Nanobody substitutions against a DUF1292 protein

The target is a DUF1292 domain-containing protein from Clostridia.

Target sequence: MKYITVTMDNGKQEKLEILERIDIANKHYVIVAPEDSNLAYAYRVTVKGKFEEYESVGAGKEFDAVLKKYNELVANS

Starting nanobody sequence: QLQLVESGGGLVQAGGSMRLSCAASRNSGVRTMGWHRQAPGKQRELVAKILGSSTDYADSVKGRFTISRDNTKNTVYLQMNSLKVEDTAVYYCAATLALIPGDYWGQGTQVTVSS

The predicted pose of the binder on its target:
Amino acid sequence: MKYITVTMDNGKQEKLEILERIDIANKHYVIVAPEDSNLAYAYRVTVKGKFEEYESVGAGKEFDAVLKKYNELVANS
Amino acid sequence: QLQLVESGGGLVQAGGSMRLSCAASRNSGVRTMGWHRQAPGKQRELVAKILGSSTDYADSVKGRFTISRDNTKNTVYLQMNSLKVEDTAVYYCAATLALIPGDYWGQGTQVTVSS
Repeated sequence: MKYITVTMDNGKQEKLEILERIDIANKHYVIVAPEDSNLAYAYRVTVKGKFEEYESVGAGKEFDAVLKKYNELVANS
Repeated sequence: QLQLVESGGGLVQAGGSMRLSCAASRNSGVRTMGWHRQAPGKQRELVAKILGSSTDYADSVKGRFTISRDNTKNTVYLQMNSLKVEDTAVYYCAATLALIPGDYWGQGTQVTVSS
């Protein structure tokens, strides 16, 4: 079971489970969720040396593209 | 596509125990899993559901049935103890996928409790 830890707007750190990894061309994303919630989020992954950095995609066209790719992967799996 | 396969059903005497299993065809993205049941002539009803460490049970089974999940096998279990004739039903596994509307259902497994 793999997780990322992010700092929320209120300053509190939250542990989010990685549900899926998505690649769109040269961009890398993760679909993540809190343990006890039906909510899910997309984060952009940037590799810096040996470390990964995660940035929330938020709402908009980038999220829609990630969601579309996710739906395709689910449909074909 | 998410496929759910139930197993473990059959015939049991009242007061007995039975364990149902439901294996999901994929591990990633599966959120809520649970069990519903439908007795002849009745509406399908929720029996138990699990999301992470959170569980919920129908009042009629609380204290007798236990839901658990093994995420390494992407399998949900229903331990049924102190079975009653009124527990006789087809038991259906259900699950949701993150960001995908709707529920996925198994084909069902018959549980028959005889007196």

Every structure and binding effect here comes from a computer prediction of the interface, and none is measured.

1. Is the S28W variant predicted to bind less or more avidly than the starting design? Far less avidly. In the binder's CDR1, S28 hydrogen-bonds to target E20, whereas the tryptophan variant has no reliable docked position. The large ring is probably hard to accommodate. The starting design remains the incumbent, the best so far and the base for each variant until displaced.

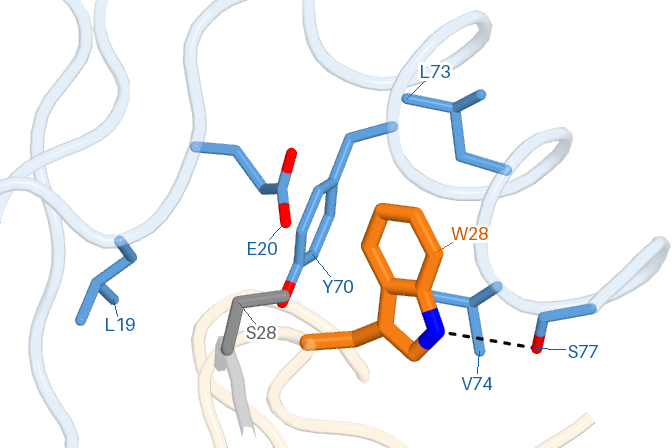
S28W is shown near target L19, E20 and Y70, with the old side chain gray, the new one orange and target residues blue. Throughout, dashed lines are the polar contacts of just the one model drawn; only those that persist from model to model count as bonds in the text.

2. Would G29L+R31K+L97F bind better or worse than the incumbent? Much worse, by prediction. Binder R31 forms a salt bridge with target E17 and hydrogen-bonds to the backbone of P34 and S37, while binder G29 and L97 only graze the surface. The variant cannot be placed with confidence, perhaps because of lost arginine bonds or added bulk.

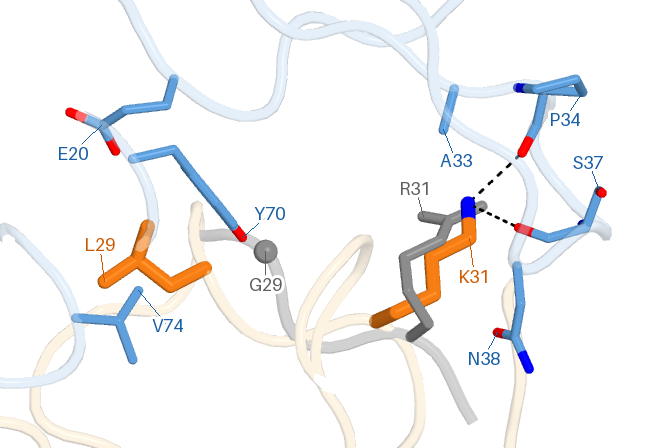
R31K and G29L appear with target P34, S37 and Y70.

3. Does L51M+S54A+I100L lose or gain affinity? It loses a great deal of predicted affinity. In the incumbent's CDR2, L51 rests against target D36 and S37, and S54 skims D36. In CDR3, I100 lies against target Y70. No dependable complex emerges for the variant, so the responsible substitution is unclear.

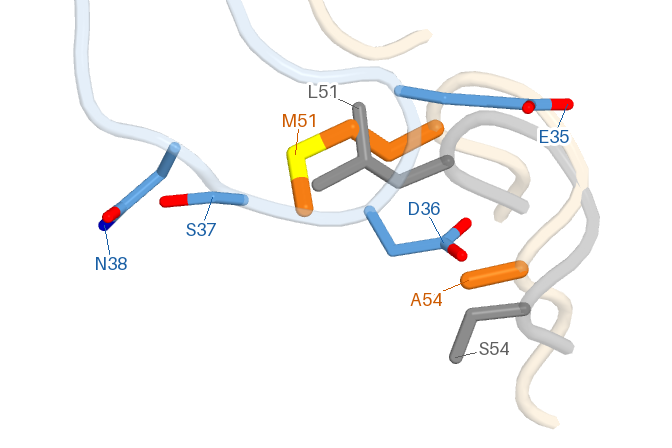
L51M and S54A are drawn beside target D36 and S37.

4. Does R26V+S28Y+S53R leave binding unchanged? No, computed binding falls sharply. The original binder residues all make polar contacts: R26 with target E20 and S77, S28 with E20, and S53 with D36. Valine cannot keep the salt bridge to E20, and both serines give way to much larger residues, but the variant's placement is too uncertain to separate these effects.

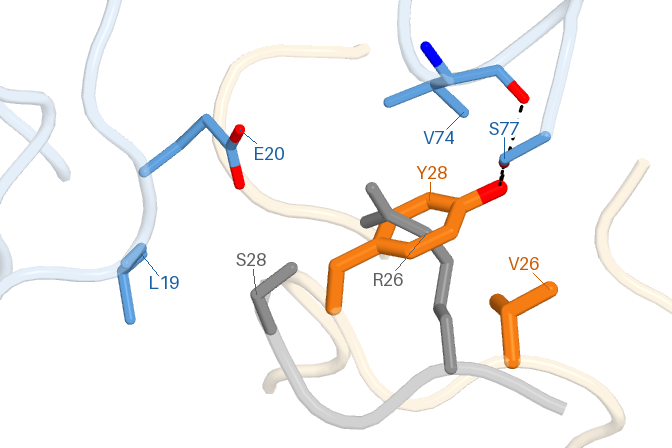
S28Y and R26V are shown with target E20 and S77.

5. Gain, loss or no change from A98P? A predicted gain. Proline keeps this CDR3 position's backbone hydrogen bond to target Y70 and adds packing against L19. Binder R31 picks up contacts with target A33 and E35, while binder S28 and S53 lose their hydrogen bonds. The ring plausibly fills a hydrophobic space and stiffens the loop. This variant becomes the incumbent.

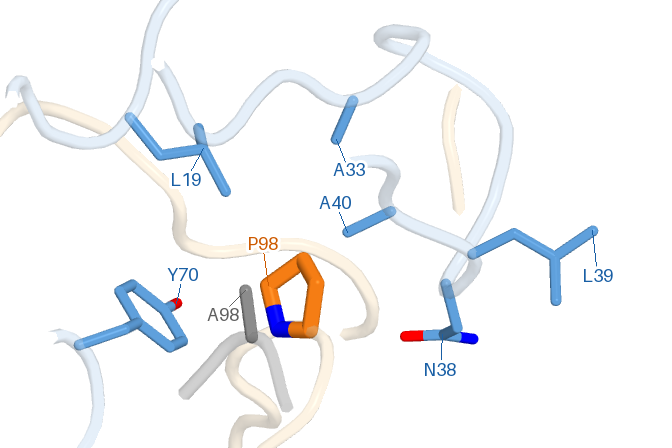
A98P sits among target L19, N38 and Y70.

6. Is I100R+D103Y expected to bind less or more avidly than the new incumbent? Far less avidly. Binder I100 packs against Y70, N71 and V74 on the target helix, and arginine retains only V74. Binder position 103 makes no lasting contact with either side chain. The salt bridge from binder R26 to target E20 also disappears.

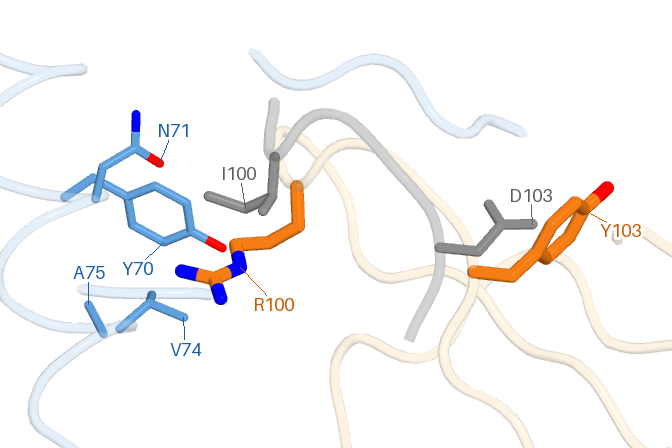
I100R+D103Y is shown with target Y70, N71 and V74.

7. Would S28P+T96K+I100R bind better or worse? Much worse, as modelled. Binder K96 trades threonine's hydrogen bond to target N38 for packing, while the new P28 and R100 only brush the target. Binder T32 gains a backbone bond to N38, but P98 loses its bond to target Y70, suggesting that CDR3 sits less well against the helix.

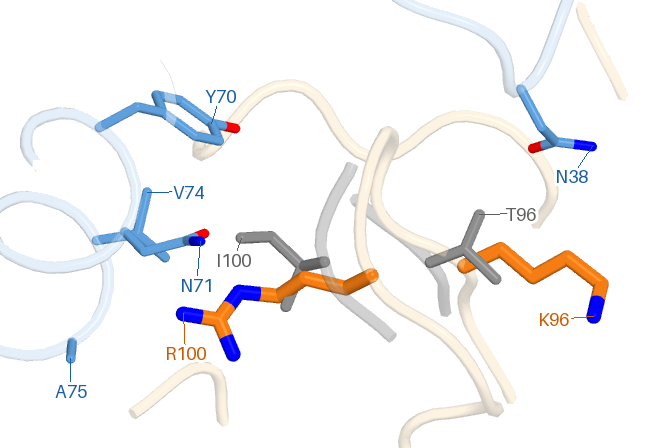
I100R and T96K appear with target N38, Y70 and V74.

8. Does T32A+L99D lose or gain affinity? It loses heavily in the prediction, leaving no credible docking. Alanine removes the hydroxyl through which binder T32 can bond to target N38. Binder L99 nestles against target A40, L67 and Y70, a largely nonpolar patch where burying aspartate's charge is probably costly. Either substitution could be responsible.

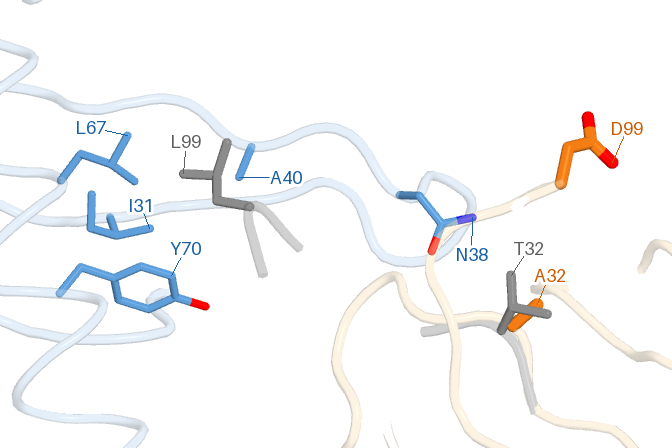
T32A+L99D is overlaid on the incumbent's pose, near target N38, A40, L67 and Y70.

9. Does G29P+I100V leave binding unchanged? No, predicted binding goes down. Binder P29 gains packing against target L19, but the shorter V100 scarcely reaches target Y70, N71 and V74. Binder R26 also loses its salt bridge. Thinner helix packing or a constrained CDR1 may outweigh the new contact.

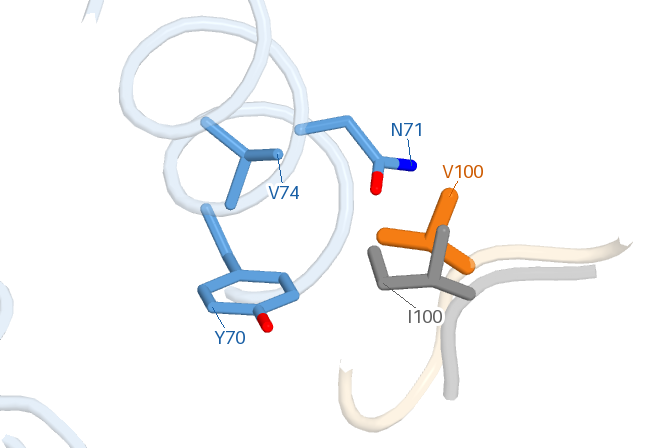
I100V is drawn beside target Y70, N71 and V74.

10. Gain, loss or no change from I100R alone? A computed loss. Arginine keeps the packing against target V74 but gives up Y70 and N71, and binder Q1 loses a hydrogen bond to target S77. In this incumbent, compact isoleucine seems to fit the helix better than a long, charged side chain.

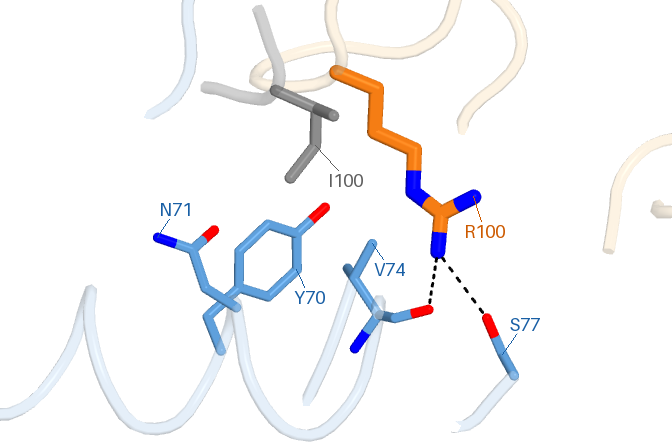
I100R is shown with target Y70, N71, V74 and S77.

11. Should D56N+T96K+I100R bind less or more avidly? Less avidly, by prediction. Binder position 56 has no stable target contact before or after. K96 gives up the hydrogen bond to target N38, although binder T32 gains one through its backbone, and R100 again packs only against target V74. The result resembles that of I100R alone.

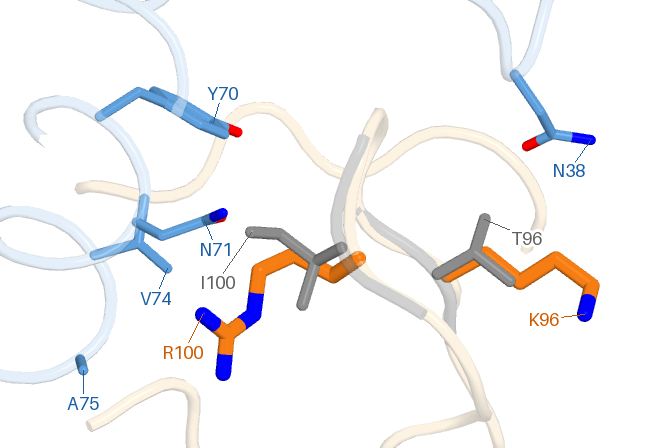
I100R and T96K are drawn near target N38, N71 and V74.

12. Would V30I+I100R+P101S bind better or worse? Much worse in the model. Binder R100 meets target V74 and hydrogen-bonds to the backbone of N71, but the packing against Y70 is gone. Binder positions 30 and 101 engage the target in neither design, so their contacts do not explain the size of the drop. Removing proline may loosen CDR3.

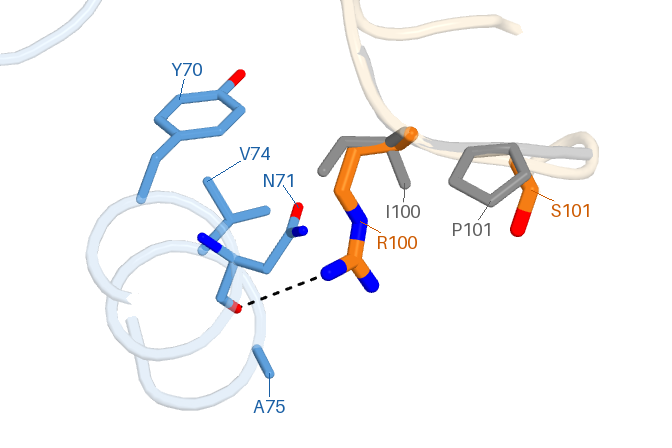
I100R and P101S appear beside target Y70, N71 and V74.

13. Does R31K lose or gain affinity? It loses predicted affinity. Lysine preserves the salt bridge to target E17 and the backbone bond to P34, and adds packing against L19. However, it drops the bonds to target A33 and S37 and the packing along that loop. Charge alone appears insufficient: arginine's guanidinium can donate hydrogen bonds across a wider span.

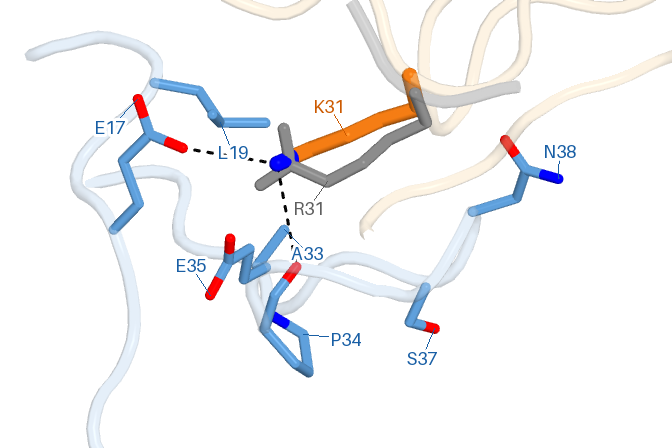
R31K is shown among target E17, A33, P34 and S37.

14. Does T96K+I100R+D103Y leave binding unchanged? No, modelled binding declines. Binder K96 packs against target N38, R100 holds only target V74, and Y103 finds no steady partner. The loss is milder than with I100R+D103Y, which suggests that T96K helps in this setting, perhaps through the added backbone bond from binder T32 to N38.

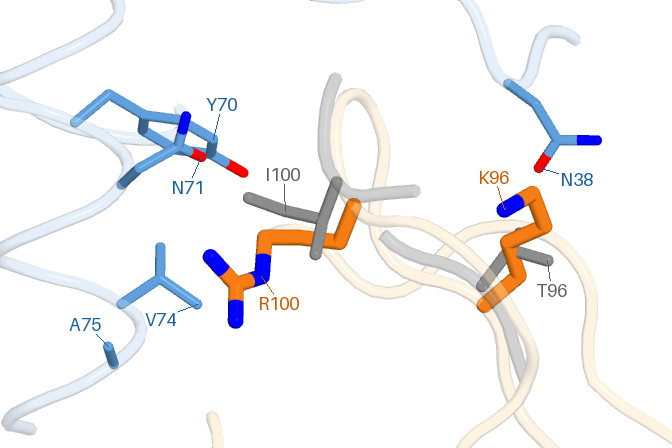
I100R and T96K are shown near target N38, Y70 and V74.

15. Gain, loss or no change from S28D+Y104G? A large predicted loss, with no trustworthy bound arrangement. Binder S28 only skims target E17 and L19, as binder Y104 does V74, so direct contacts explain little. Aspartate may be repelled by E17, or glycine may destabilize the base of CDR3.

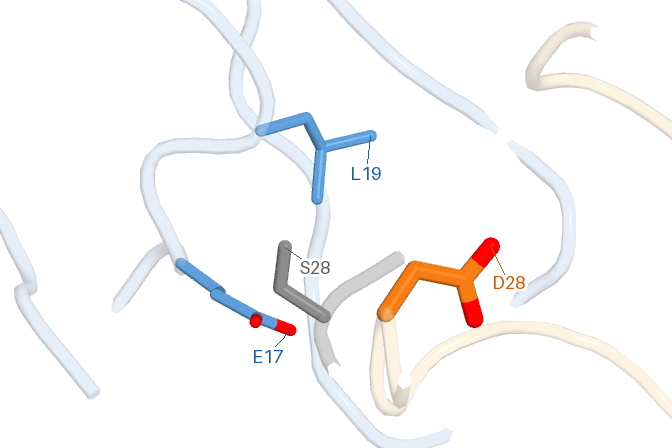
S28D is overlaid on the incumbent's pose, beside target E17 and L19.

16. Is I100L predicted to bind less or more avidly? Far less avidly. Leucine still packs against target Y70, N71 and V74, so the local contacts do not account for this. Farther away, binder R31 loses contacts with target A33, E35 and S37, while binder S53 regains its bonds to target D36. The altered branching may shift how the whole nanobody sits.

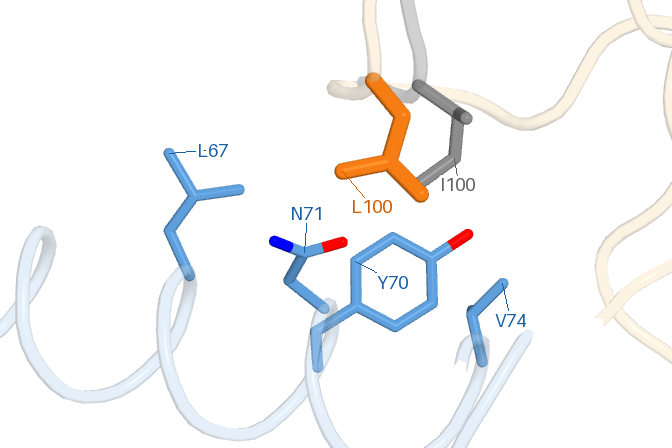
I100L appears with target L67, Y70, N71 and V74.

17. Would T96K+L97V bind better or worse? Better, by prediction. The new side chains make only light contact, K96 with target N38 and V97 with target Y70, and threonine's hydrogen bond to N38 is lost. The benefit may be indirect: binder R31 gains a bond to the backbone of target E35, binder T32 adds one to N38, and binder L99 reaches target I31. Both substitutions join A98P in the incumbent.

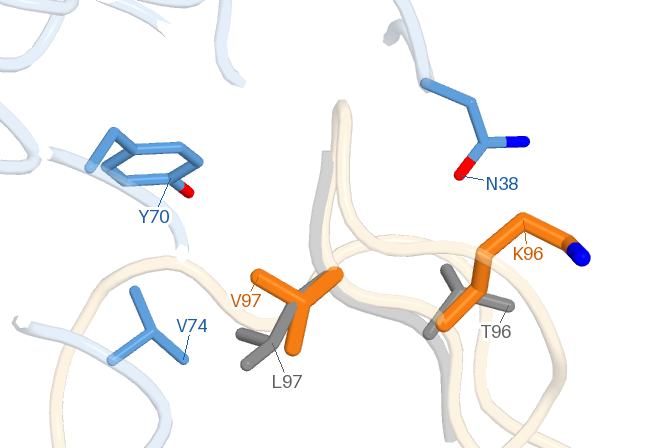
T96K+L97V is drawn with target N38, Y70 and V74.

18. Does S28P+V30I+I100R lose or gain affinity against this incumbent? It gains predicted affinity. Binder R100 replaces isoleucine's broader packing with a hydrogen bond to target Y70, while keeping V74. Binder P28 grazes target L19, I30 has no steady contact, and R26 lets go of target E20 and S77. This design differs from variant 7 only by V30I and L97V, so one or both may help the loops accommodate arginine. All three substitutions are carried forward.

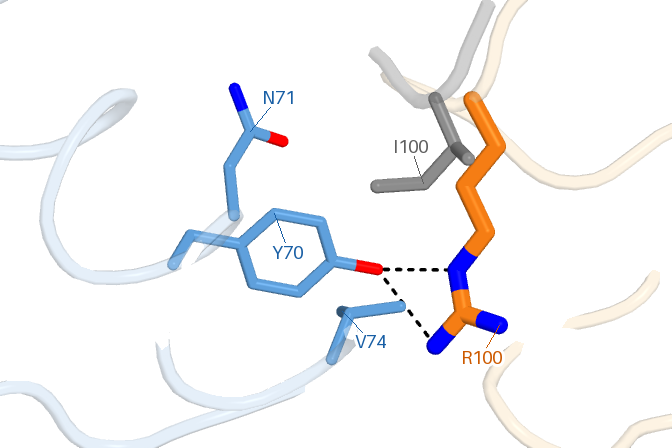
I100R is shown beside target Y70, N71 and V74.

19. Does R31V+L99F+R100L leave binding unchanged? No, computed binding drops steeply, and the nanobody has no well-defined placement. Valine cannot make binder R31's salt bridge or side-chain hydrogen bonds, and leucine cannot keep R100's bond to target Y70. Phenylalanine may also crowd the patch formed by target I31, A40, L67 and Y70. The incumbent stands.

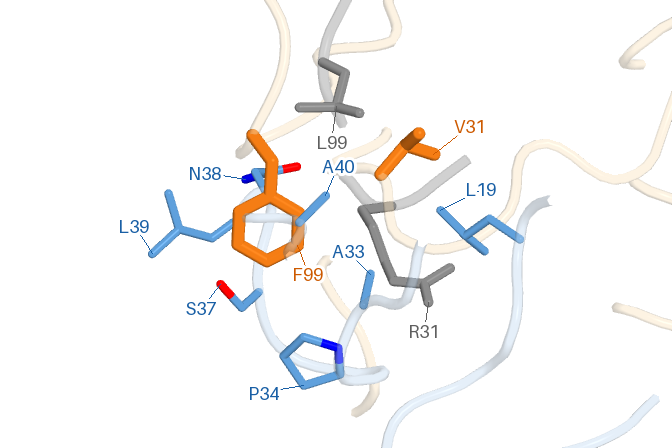
R31V and L99F are overlaid on the incumbent's pose, near target A33, P34, N38 and A40.

The best design overall is variant 18, which carries S28P+V30I+T96K+L97V+A98P+I100R and is predicted to bind far better than the start, with a confidently modelled interface.

Final sequence: QLQLVESGGGLVQAGGSMRLSCAASRNPGIRTMGWHRQAPGKQRELVAKILGSSTDYADSVKGRFTISRDNTKNTVYLQMNSLKVEDTAVYYCAAKVPLRPGDYWGQGTQVTVSS

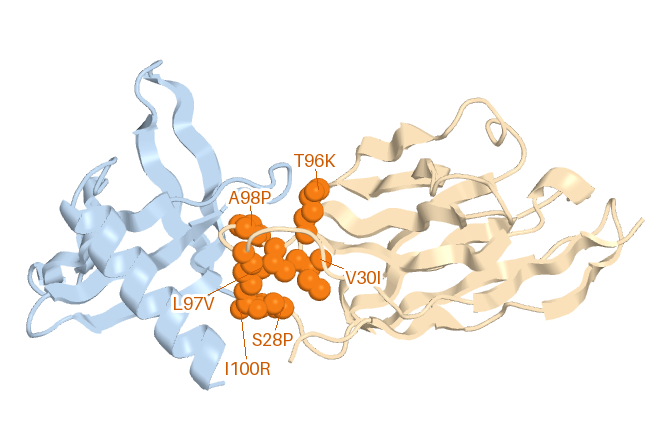
The final complex has the target in pale blue and the binder in pale orange, with substituted side chains as orange spheres.

The predictions favor a binder that meets the target's P34–N38 loop with hydrogen bonds and the neighboring nonpolar surface with compact hydrophobic residues. On the polar side, they prefer arginine at binder position 31, bridging target E17 and the loop backbone. Binder T32, L51 and K96 also contact this loop, though none is changed alone. On the nonpolar side, they favor proline at 98 against target L19 and retain leucine at 99 against target I31, A40, L67 and Y70.

Binder position 100 depends on its surroundings. Isoleucine beats leucine and arginine alongside T96 and L97, while arginine features in a gain only with P28, I30, K96 and V97. The predictions disfavor replacing R31, even with lysine, and placing tryptophan at 28. Less certainly, since the evidence comes from combined substitutions, they also disfavor tyrosine or aspartate at 28 and aspartate or phenylalanine at 99.